Side-chain edits in a minibinder against a Clostridium ATP cone domain-containing protein

The target is an ATP cone domain-containing protein from Clostridium, possibly represented here by a single domain.

Target sequence: MKVVKKDHREESFQLEKLERSIENSARDIKLELNKSDLKLISRSVLKKITMIHGADGKTSSYEIIGVTVNVLKEDKFDIIIPSYLNLI

Starting minibinder sequence: MLTEEEKEILLEAVKEFYREVLGIEISEDKEEELLEALEEGKEENPNSIELAIKYLKEIKEGKSSKKDGEATIYMALGKSFAKFLPKLQ

A model of the two together, with the target as the first chain:
Amino acid sequence: MKVVKKDHREESFQLEKLERSIENSARDIKLELNKSDLKLISRSVLKKITMIHGADGKTSSYEIIGVTVNVLKEDKFDIIIPSYLNLI
Amino acid sequence: MLTEEEKEILLEAVKEFYREVLGIEISEDKEEELLEALEEGKEENPNSIELAIKYLKEIKEGKSSKKDGEATIYMALGKSFAKFLPKLQ
């Protein structure tokens, strides 16, 4: 899975980068996610994007944001969503 | 370009998300900004928008549950969500 950046560069989907973003968003509201939860979330995001675009597909930061919000809601981490979207 | 029907369907999905998940009522003066983000999303990812509209129509018609296609719907709405993320620029 490739991610097309705002400057049109392509990079591989980096699970650890997404996990750090989610971890920082949770910490901003004083919630510590364990590494197992972070990995489950990030792998669910990649799985859903891969099911939609295929393994050799391309995605974007905006699509990752949308699917991440879906996964956070689905896995009952709704409290993190406003911080993840920078609304608080 | 989104048709008027497509705009209505997608805008309602975004407003429902903000209301139900974030507790935010989108004011009428913000709707034009959200519609612009939805048009940009279609230009960038037309297949994702088309699939999202398909699922939303099926849900509205009672042919599918909200769970079907929810990931595709959220993926297509990602730019509308990110419109309130100025720190990501």

All structures and binding effects described here are computational predictions, and none comes from an experiment.

The first candidate makes M75R+F81Y+L88Q in helix 4 of the starting design, which is the parent until a candidate improves on it. Binder Met75 rests against target Ile52, His53, Glu63 and Val67, binder Phe81 covers target Gly66, Val69 and Leu85, and binder Leu88 has no lasting contact. The calculation strongly disfavors the combination and finds no reliable bound arrangement. A charged arginine beside nonpolar target residues may be costly, but the three effects cannot be separated.

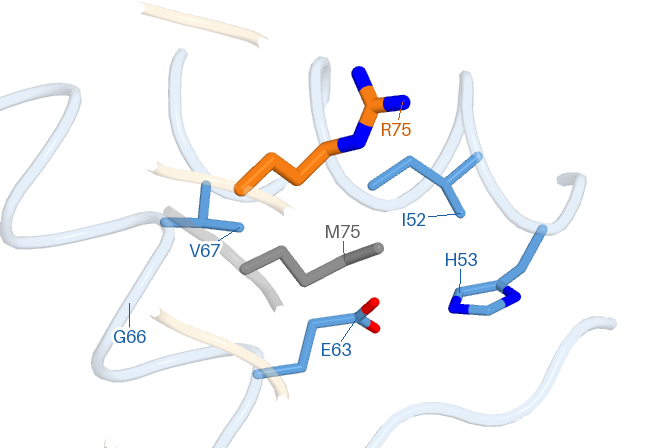
M75R is shown near target Ile52, His53, Glu63 and Val67, with the old side chain gray, the new one orange and target residues blue. Here and below, any dashes link polar atoms that lie close in one sampled model; the description keeps to bonds found in a majority of the models.

G78L adds a side chain in helix 4, where binder Gly78 grazes target Tyr62, Ile65 and Gly66. Predicted binding is greatly reduced, and the binder's placement becomes uncertain. The two helices probably approach too closely here to admit a branched leucine.

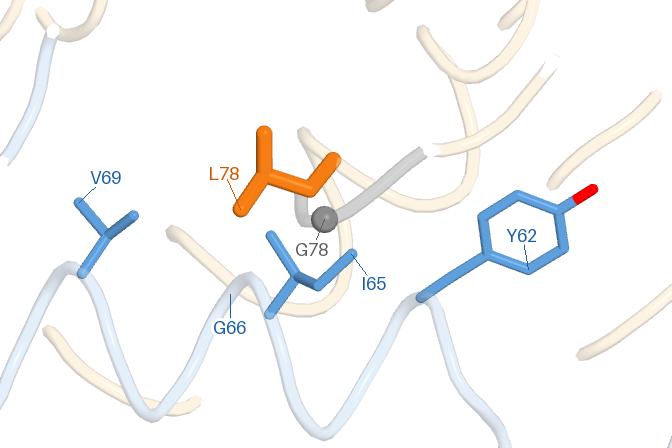
G78L is shown with target Tyr62, Ile65, Gly66 and Val69.

G78M puts an unbranched, flexible side chain at the same glycine, opposite target Gly66. This candidate is predicted to bind much worse and yields no dependable complex. The shared result for leucine and methionine suggests a shortage of space that flexibility cannot overcome.

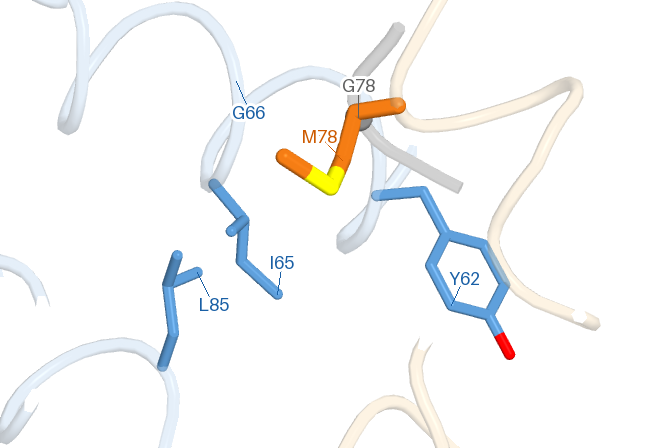
G78M is shown with target Tyr62, Ile65, Gly66 and Leu85.

E70L replaces binder Glu70 in helix 4, which forms a hydrogen bond to target Asn70 and a salt bridge with target Lys73. The edit is strongly disfavored, leaving the binding mode unresolved. Leucine can make neither polar interaction, which is the likely cost.

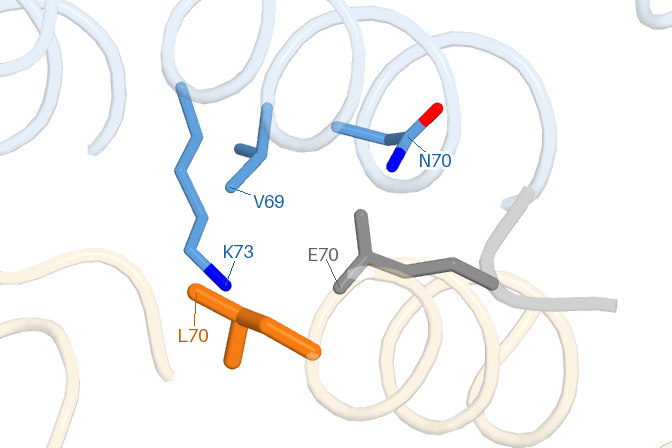
E70L is overlaid on the parent's pose beside target Val69, Asn70 and Lys73.

Y55F+A82P+L85Y alters helices 3 and 4. Binder Tyr55 has no consistent target contact, binder Ala82 lies against target Tyr62, and binder Leu85 meets the target's own Leu85. Predicted binding falls sharply, and no well-defined complex emerges. Proline lacks the amide hydrogen used in helical hydrogen bonding and may distort helix 4, although its effect is not isolated.

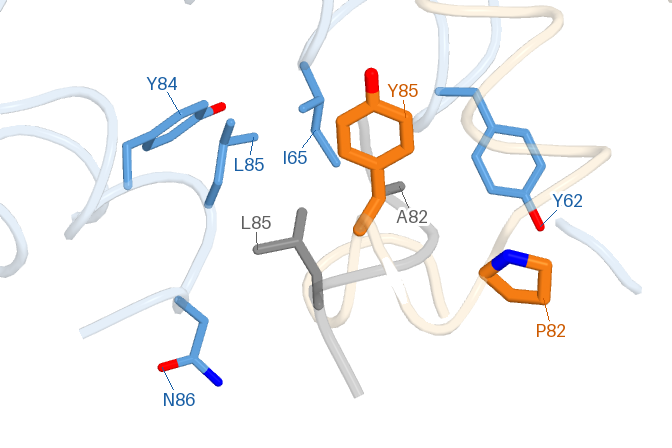
L85Y and A82P are shown with target Tyr62, Ile65, Tyr84, Leu85 and Asn86.

F84H changes binder Phe84, a helix 4 residue with no persistent target contact. The calculation disfavors it by a wide margin and cannot place the binder reliably. Interface contacts do not explain this; a polar histidine may disturb the binder's own packing.

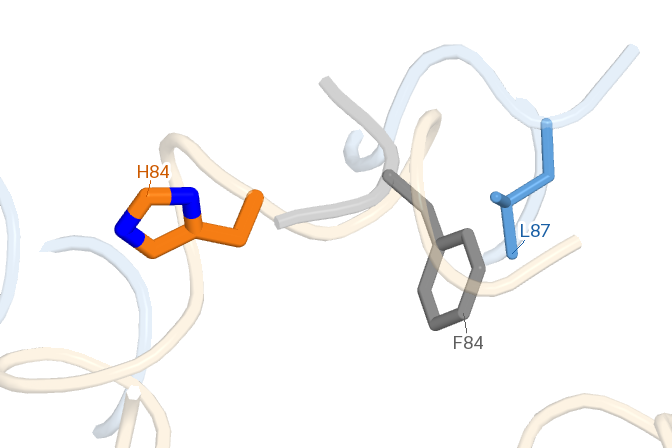
F84H is overlaid on the parent's pose near target Leu87.

F84L gives the same noncontacting position an aliphatic side chain. The candidate is predicted to bind better and becomes the parent. Binder Leu84 has no regular partner on the target either, but binder Tyr74 now packs against target Lys73, while binder Leu22 leaves target Leu87. The benefit appears indirect, perhaps because a smaller residue that remains nonpolar, unlike histidine, lets helix 4 settle differently.

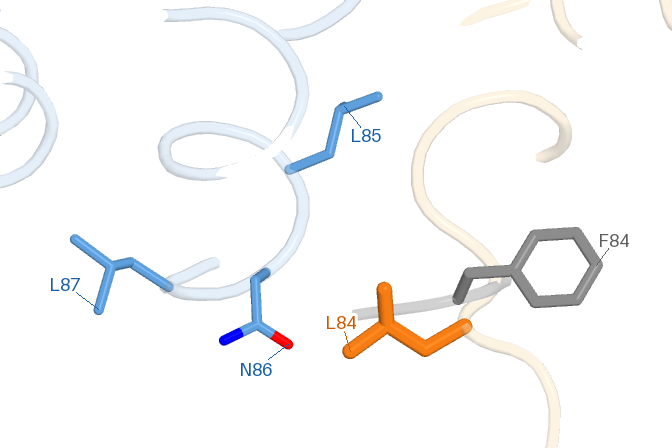
F84L is shown with target Leu85, Asn86 and Leu87.

A71G removes the methyl group of binder Ala71 in helix 4, which in this parent brushes target Lys48, Ile52, Val67 and Asn70. Predicted binding is much reduced, with no trustworthy bound geometry. Glycine may loosen the helix as well as leave a small gap at the interface.

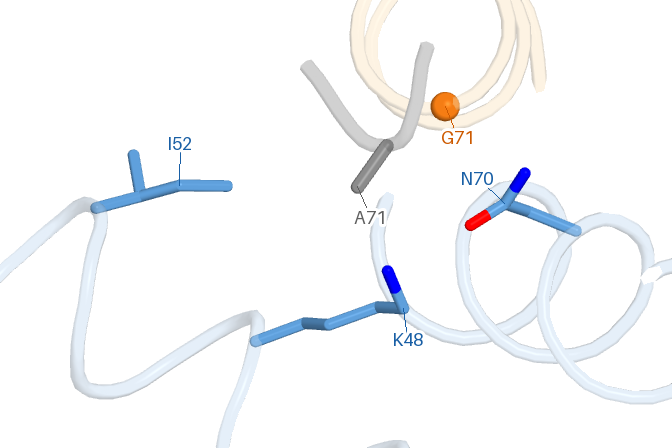
A71G is shown with target Lys48, Ile52 and Asn70.

Y74M acts one turn along the helix, where binder Tyr74 lies across target Val69, Asn70 and Lys73 and forms a hydrogen bond to that lysine. The candidate is strongly disfavored, and its orientation on the target is unclear. Methionine offers neither a flat ring nor a hydroxyl, so nonpolar character alone seems insufficient here.

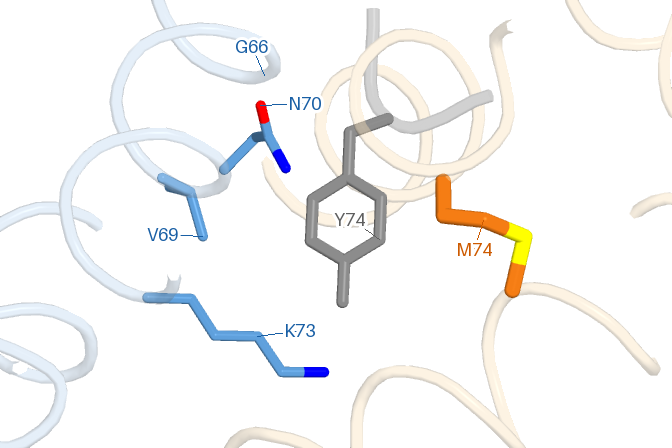
Y74M is shown with target Gly66, Val69, Asn70 and Lys73.

T72Y+F81W+A82I enlarges three helix 4 residues. Binder Thr72 just reaches target Ile52, binder Phe81 contacts target Val69 and Leu85, and binder Ala82 sits against target Tyr62 and Ile65. The combination is predicted to bind far worse and has no settled placement. Added bulk may hold the helix away from the target, but no single edit can be blamed.

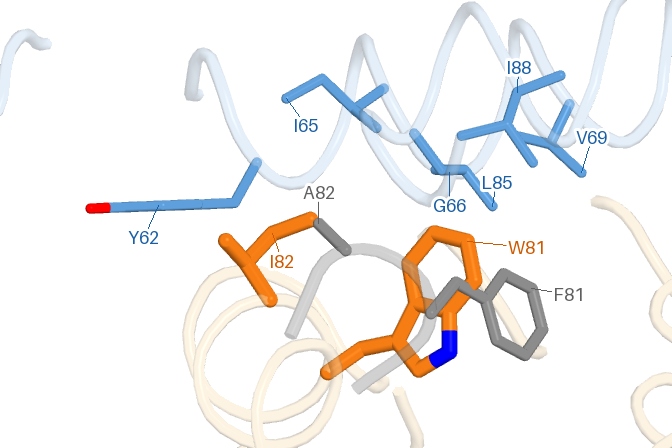
A82I and F81W are shown with target Tyr62, Ile65, Gly66, Val69 and Leu85.

E70T shortens and neutralizes binder Glu70, which bonds to target Asn70 and Lys73 but also lies near the like charge of target Glu74. Predicted binding is greatly reduced. The threonine only skims target Asn70, and packing is lost between binder Tyr74 and target Lys73 and between binder Ala82 and target Ile65. Binder Leu22 regains target Leu87, and binder Gln89 forms a hydrogen bond to the backbone of target Asn86. These gains and any relief of repulsion apparently fail to offset the lost glutamate interactions.

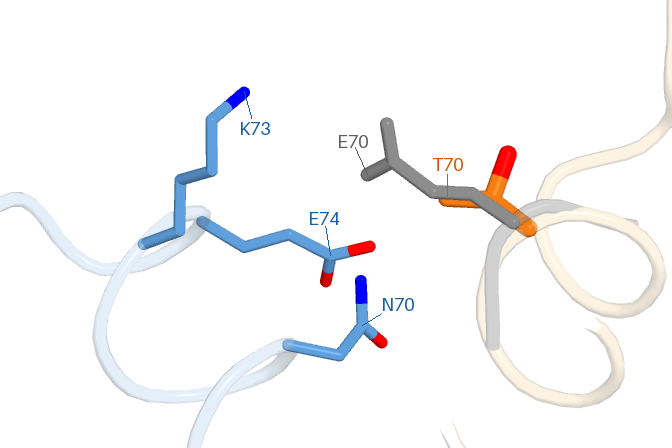
E70T is shown with target Asn70, Lys73 and Glu74.

M75A+K79V+L85Y spans helix 4. Binder Met75 contacts target Ile52, His53, Glu63 and Val67, binder Lys79 leans on target Tyr62, and binder Leu85 has no stable contact in this parent. The calculation favors the candidate, and all three edits are carried forward. The new Ala75 keeps only target Glu63, Val79 retains target Tyr62, and Tyr85 reaches target Pro82, Leu85 and Asn86.

Elsewhere, binder Glu40 gains a salt bridge with target Lys6 and a hydrogen bond to target Tyr62, against which binder Glu44 now packs. Binder Glu70 and Tyr74 both release target Lys73. The smaller side chains may let the binder shift toward target Tyr62 while the new tyrosine extends the interface, though this comparison cannot apportion the gain.

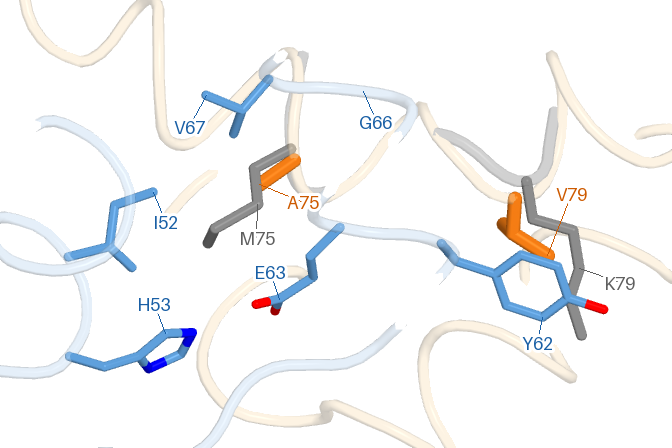
M75A and K79V are shown with target Ile52, His53, Tyr62, Glu63 and Val67.

V79I adds one carbon to binder Val79, which rests on target Tyr62. Predicted binding is essentially unchanged, so the parent keeps valine. Isoleucine touches the same ring, while binder Glu40 loses its links to target Lys6 and Tyr62. Either branched side chain seems to fit, and those links may contribute little.

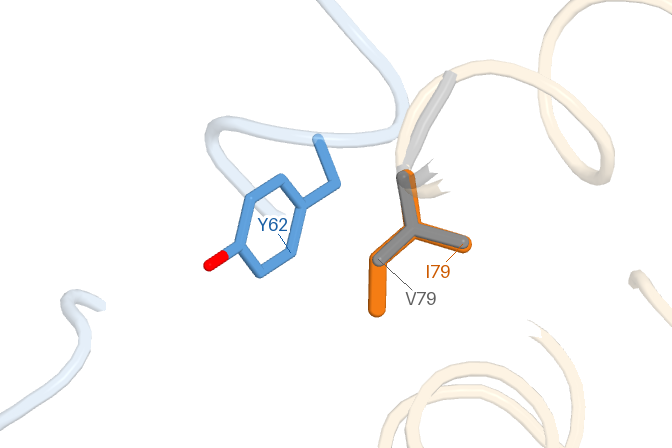
V79I is shown with target Tyr62.

A75L+P86I+Q89I changes helix 4 and the binder's terminal residue. Binder Ala75 abuts target Glu63, while binder Pro86 and Gln89 make glancing contact with target Leu85 and Asn86, respectively. The calculation strongly disfavors the set and gives no credible complex. Leucine may crowd an interface that has closed around alanine, but the other edits could equally be responsible.

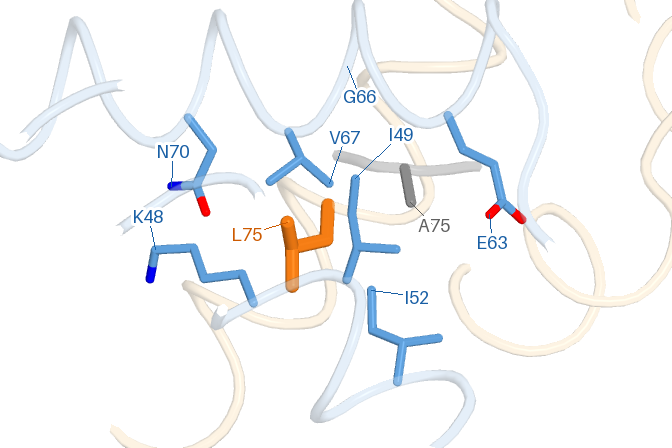
A75L is overlaid on the parent's pose among target Lys48, Ile52, Glu63, Val67 and Asn70.

Y85L restores the starting residue at binder Tyr85, whose ring covers target Pro82, Leu85 and Asn86. The candidate is predicted to bind worse. Leucine contacts target Leu85 and Leu87 instead; binder Phe81 gains target Ile65, and binder Glu40 loses target Lys6 and Tyr62. This reversal isolates a contribution from tyrosine within the earlier triple edit, probably through its broader coverage of the target's C-terminal helix.

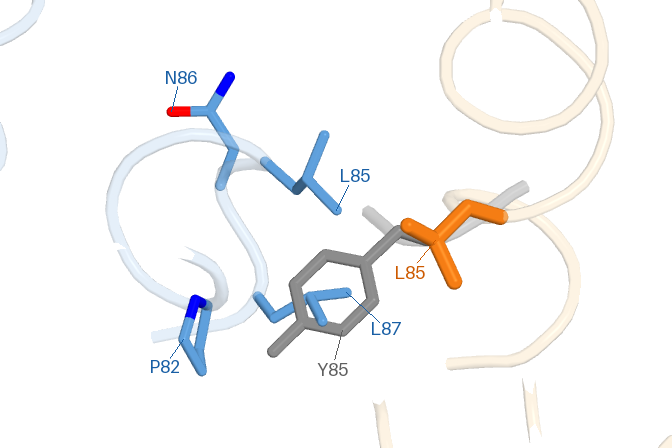
Y85L is shown with target Pro82, Leu85, Asn86 and Leu87.

Y74Q places a polar amide at binder Tyr74, which now lies over target Gly66, Val69 and Asn70. Predicted binding drops steeply. Glutamine retains only target Asn70, and binder Tyr85 loses target Pro82 and Leu85, although binder Leu22 picks up target Leu87. Together with Y74M, this suggests that the ring helps seat the whole helix, even without a hydrogen bond to target Lys73.

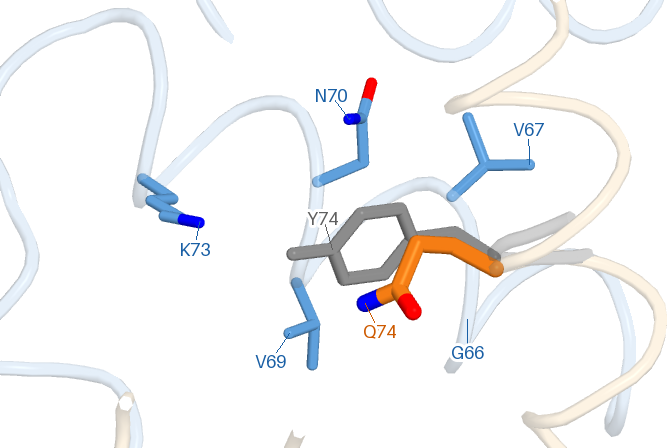
Y74Q is shown with target Gly66, Val67, Val69, Asn70 and Lys73.

E70I replaces binder Glu70, which in this parent lacks its salt bridge but still forms a hydrogen bond to target Asn70, close to target Glu74. The edit is strongly disfavored. Isoleucine makes only marginal contact with those residues, and other contacts are unaltered. The leucine, threonine and isoleucine results all fit a need for a hydrogen-bonding group long enough to engage target Asn70.

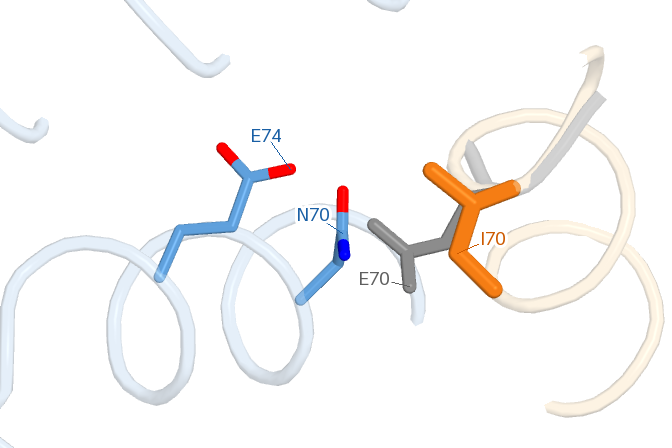
E70I is shown with target Asn70 and Glu74.

F81M exchanges the ring of binder Phe81, set against target Gly66, Val69 and Leu85, for a flexible thioether chain. Predicted binding is improved, and this candidate becomes the parent. Methionine touches the same residues, while the salt bridge from binder Glu40 to target Lys6 disappears. The contacts alone do not explain the gain; methionine may simply conform better to this nonpolar patch.

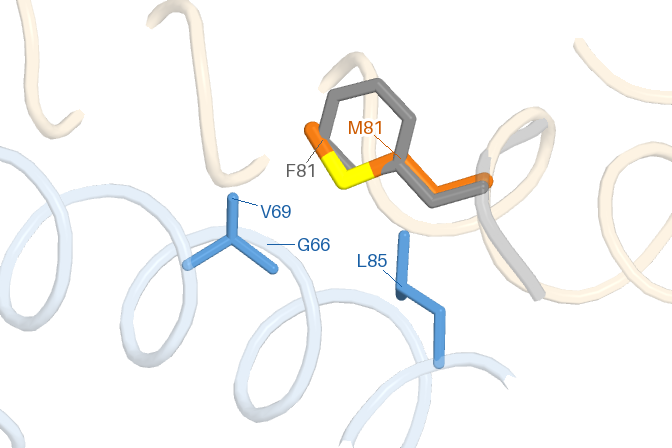
F81M is shown with target Gly66, Val69 and Leu85.

K83F introduces an aromatic ring at binder Lys83, a helix 4 residue lying against target Tyr62. The candidate is predicted to bind much worse and is not kept. Phenylalanine still meets that tyrosine, and binder Leu22 gains target Leu87. However, binder Glu44 loses target Tyr62, binder Met81 loses target Gly66, and binder Glu70 no longer bonds to target Asn70. The rigid ring may displace the binder enough to disturb distant contacts.

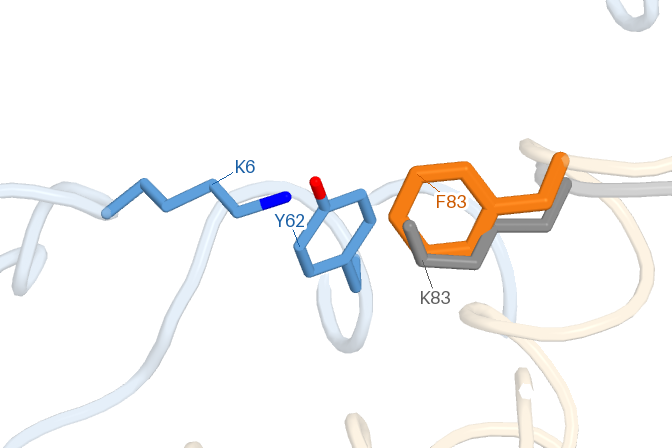
K83F is shown with target Lys6 and Tyr62.

The best design carries M75A+K79V+F81M+F84L+L85Y. It is predicted to bind far better than the starting design, and its interface is modelled with confidence.

Final minibinder sequence: MLTEEEKEILLEAVKEFYREVLGIEISEDKEEELLEALEEGKEENPNSIELAIKYLKEIKEGKSSKKDGEATIYAALGVSMAKLYPKLQ

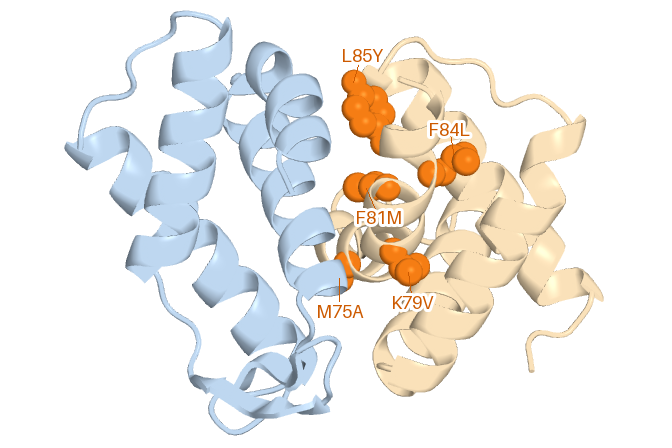
The final complex is shown with the target pale blue, the binder pale orange and side chains that differ from the start as orange spheres.

The predictions favor a binder whose helix 4 lies closely along the target helix bearing Tyr62, Gly66, Val69 and Asn70. On the binder, they favor glutamate at 70 to bond with target Asn70, tyrosine at 74 to cover target Gly66, Val69 and Asn70, and flexible, nonpolar methionine at 81. Tyrosine at binder position 85 extends the packing to target Pro82 and Leu85. Glycine is preferred at 78, valine and isoleucine serve equally at 79, and leucine helps at 84 without lasting target contact. Alanine is favored over glycine at 71, while the alanines at 75 and 82 are supported only by combined edits.

The calculations argue against bulk at binder position 78, loss of the ring at 74, short or nonpolar residues at 70, phenylalanine at 83 and histidine at 84. Overall, they favor small side chains where the helices come closest, with larger ones reserved for the target patches they can cover without displacing the binder.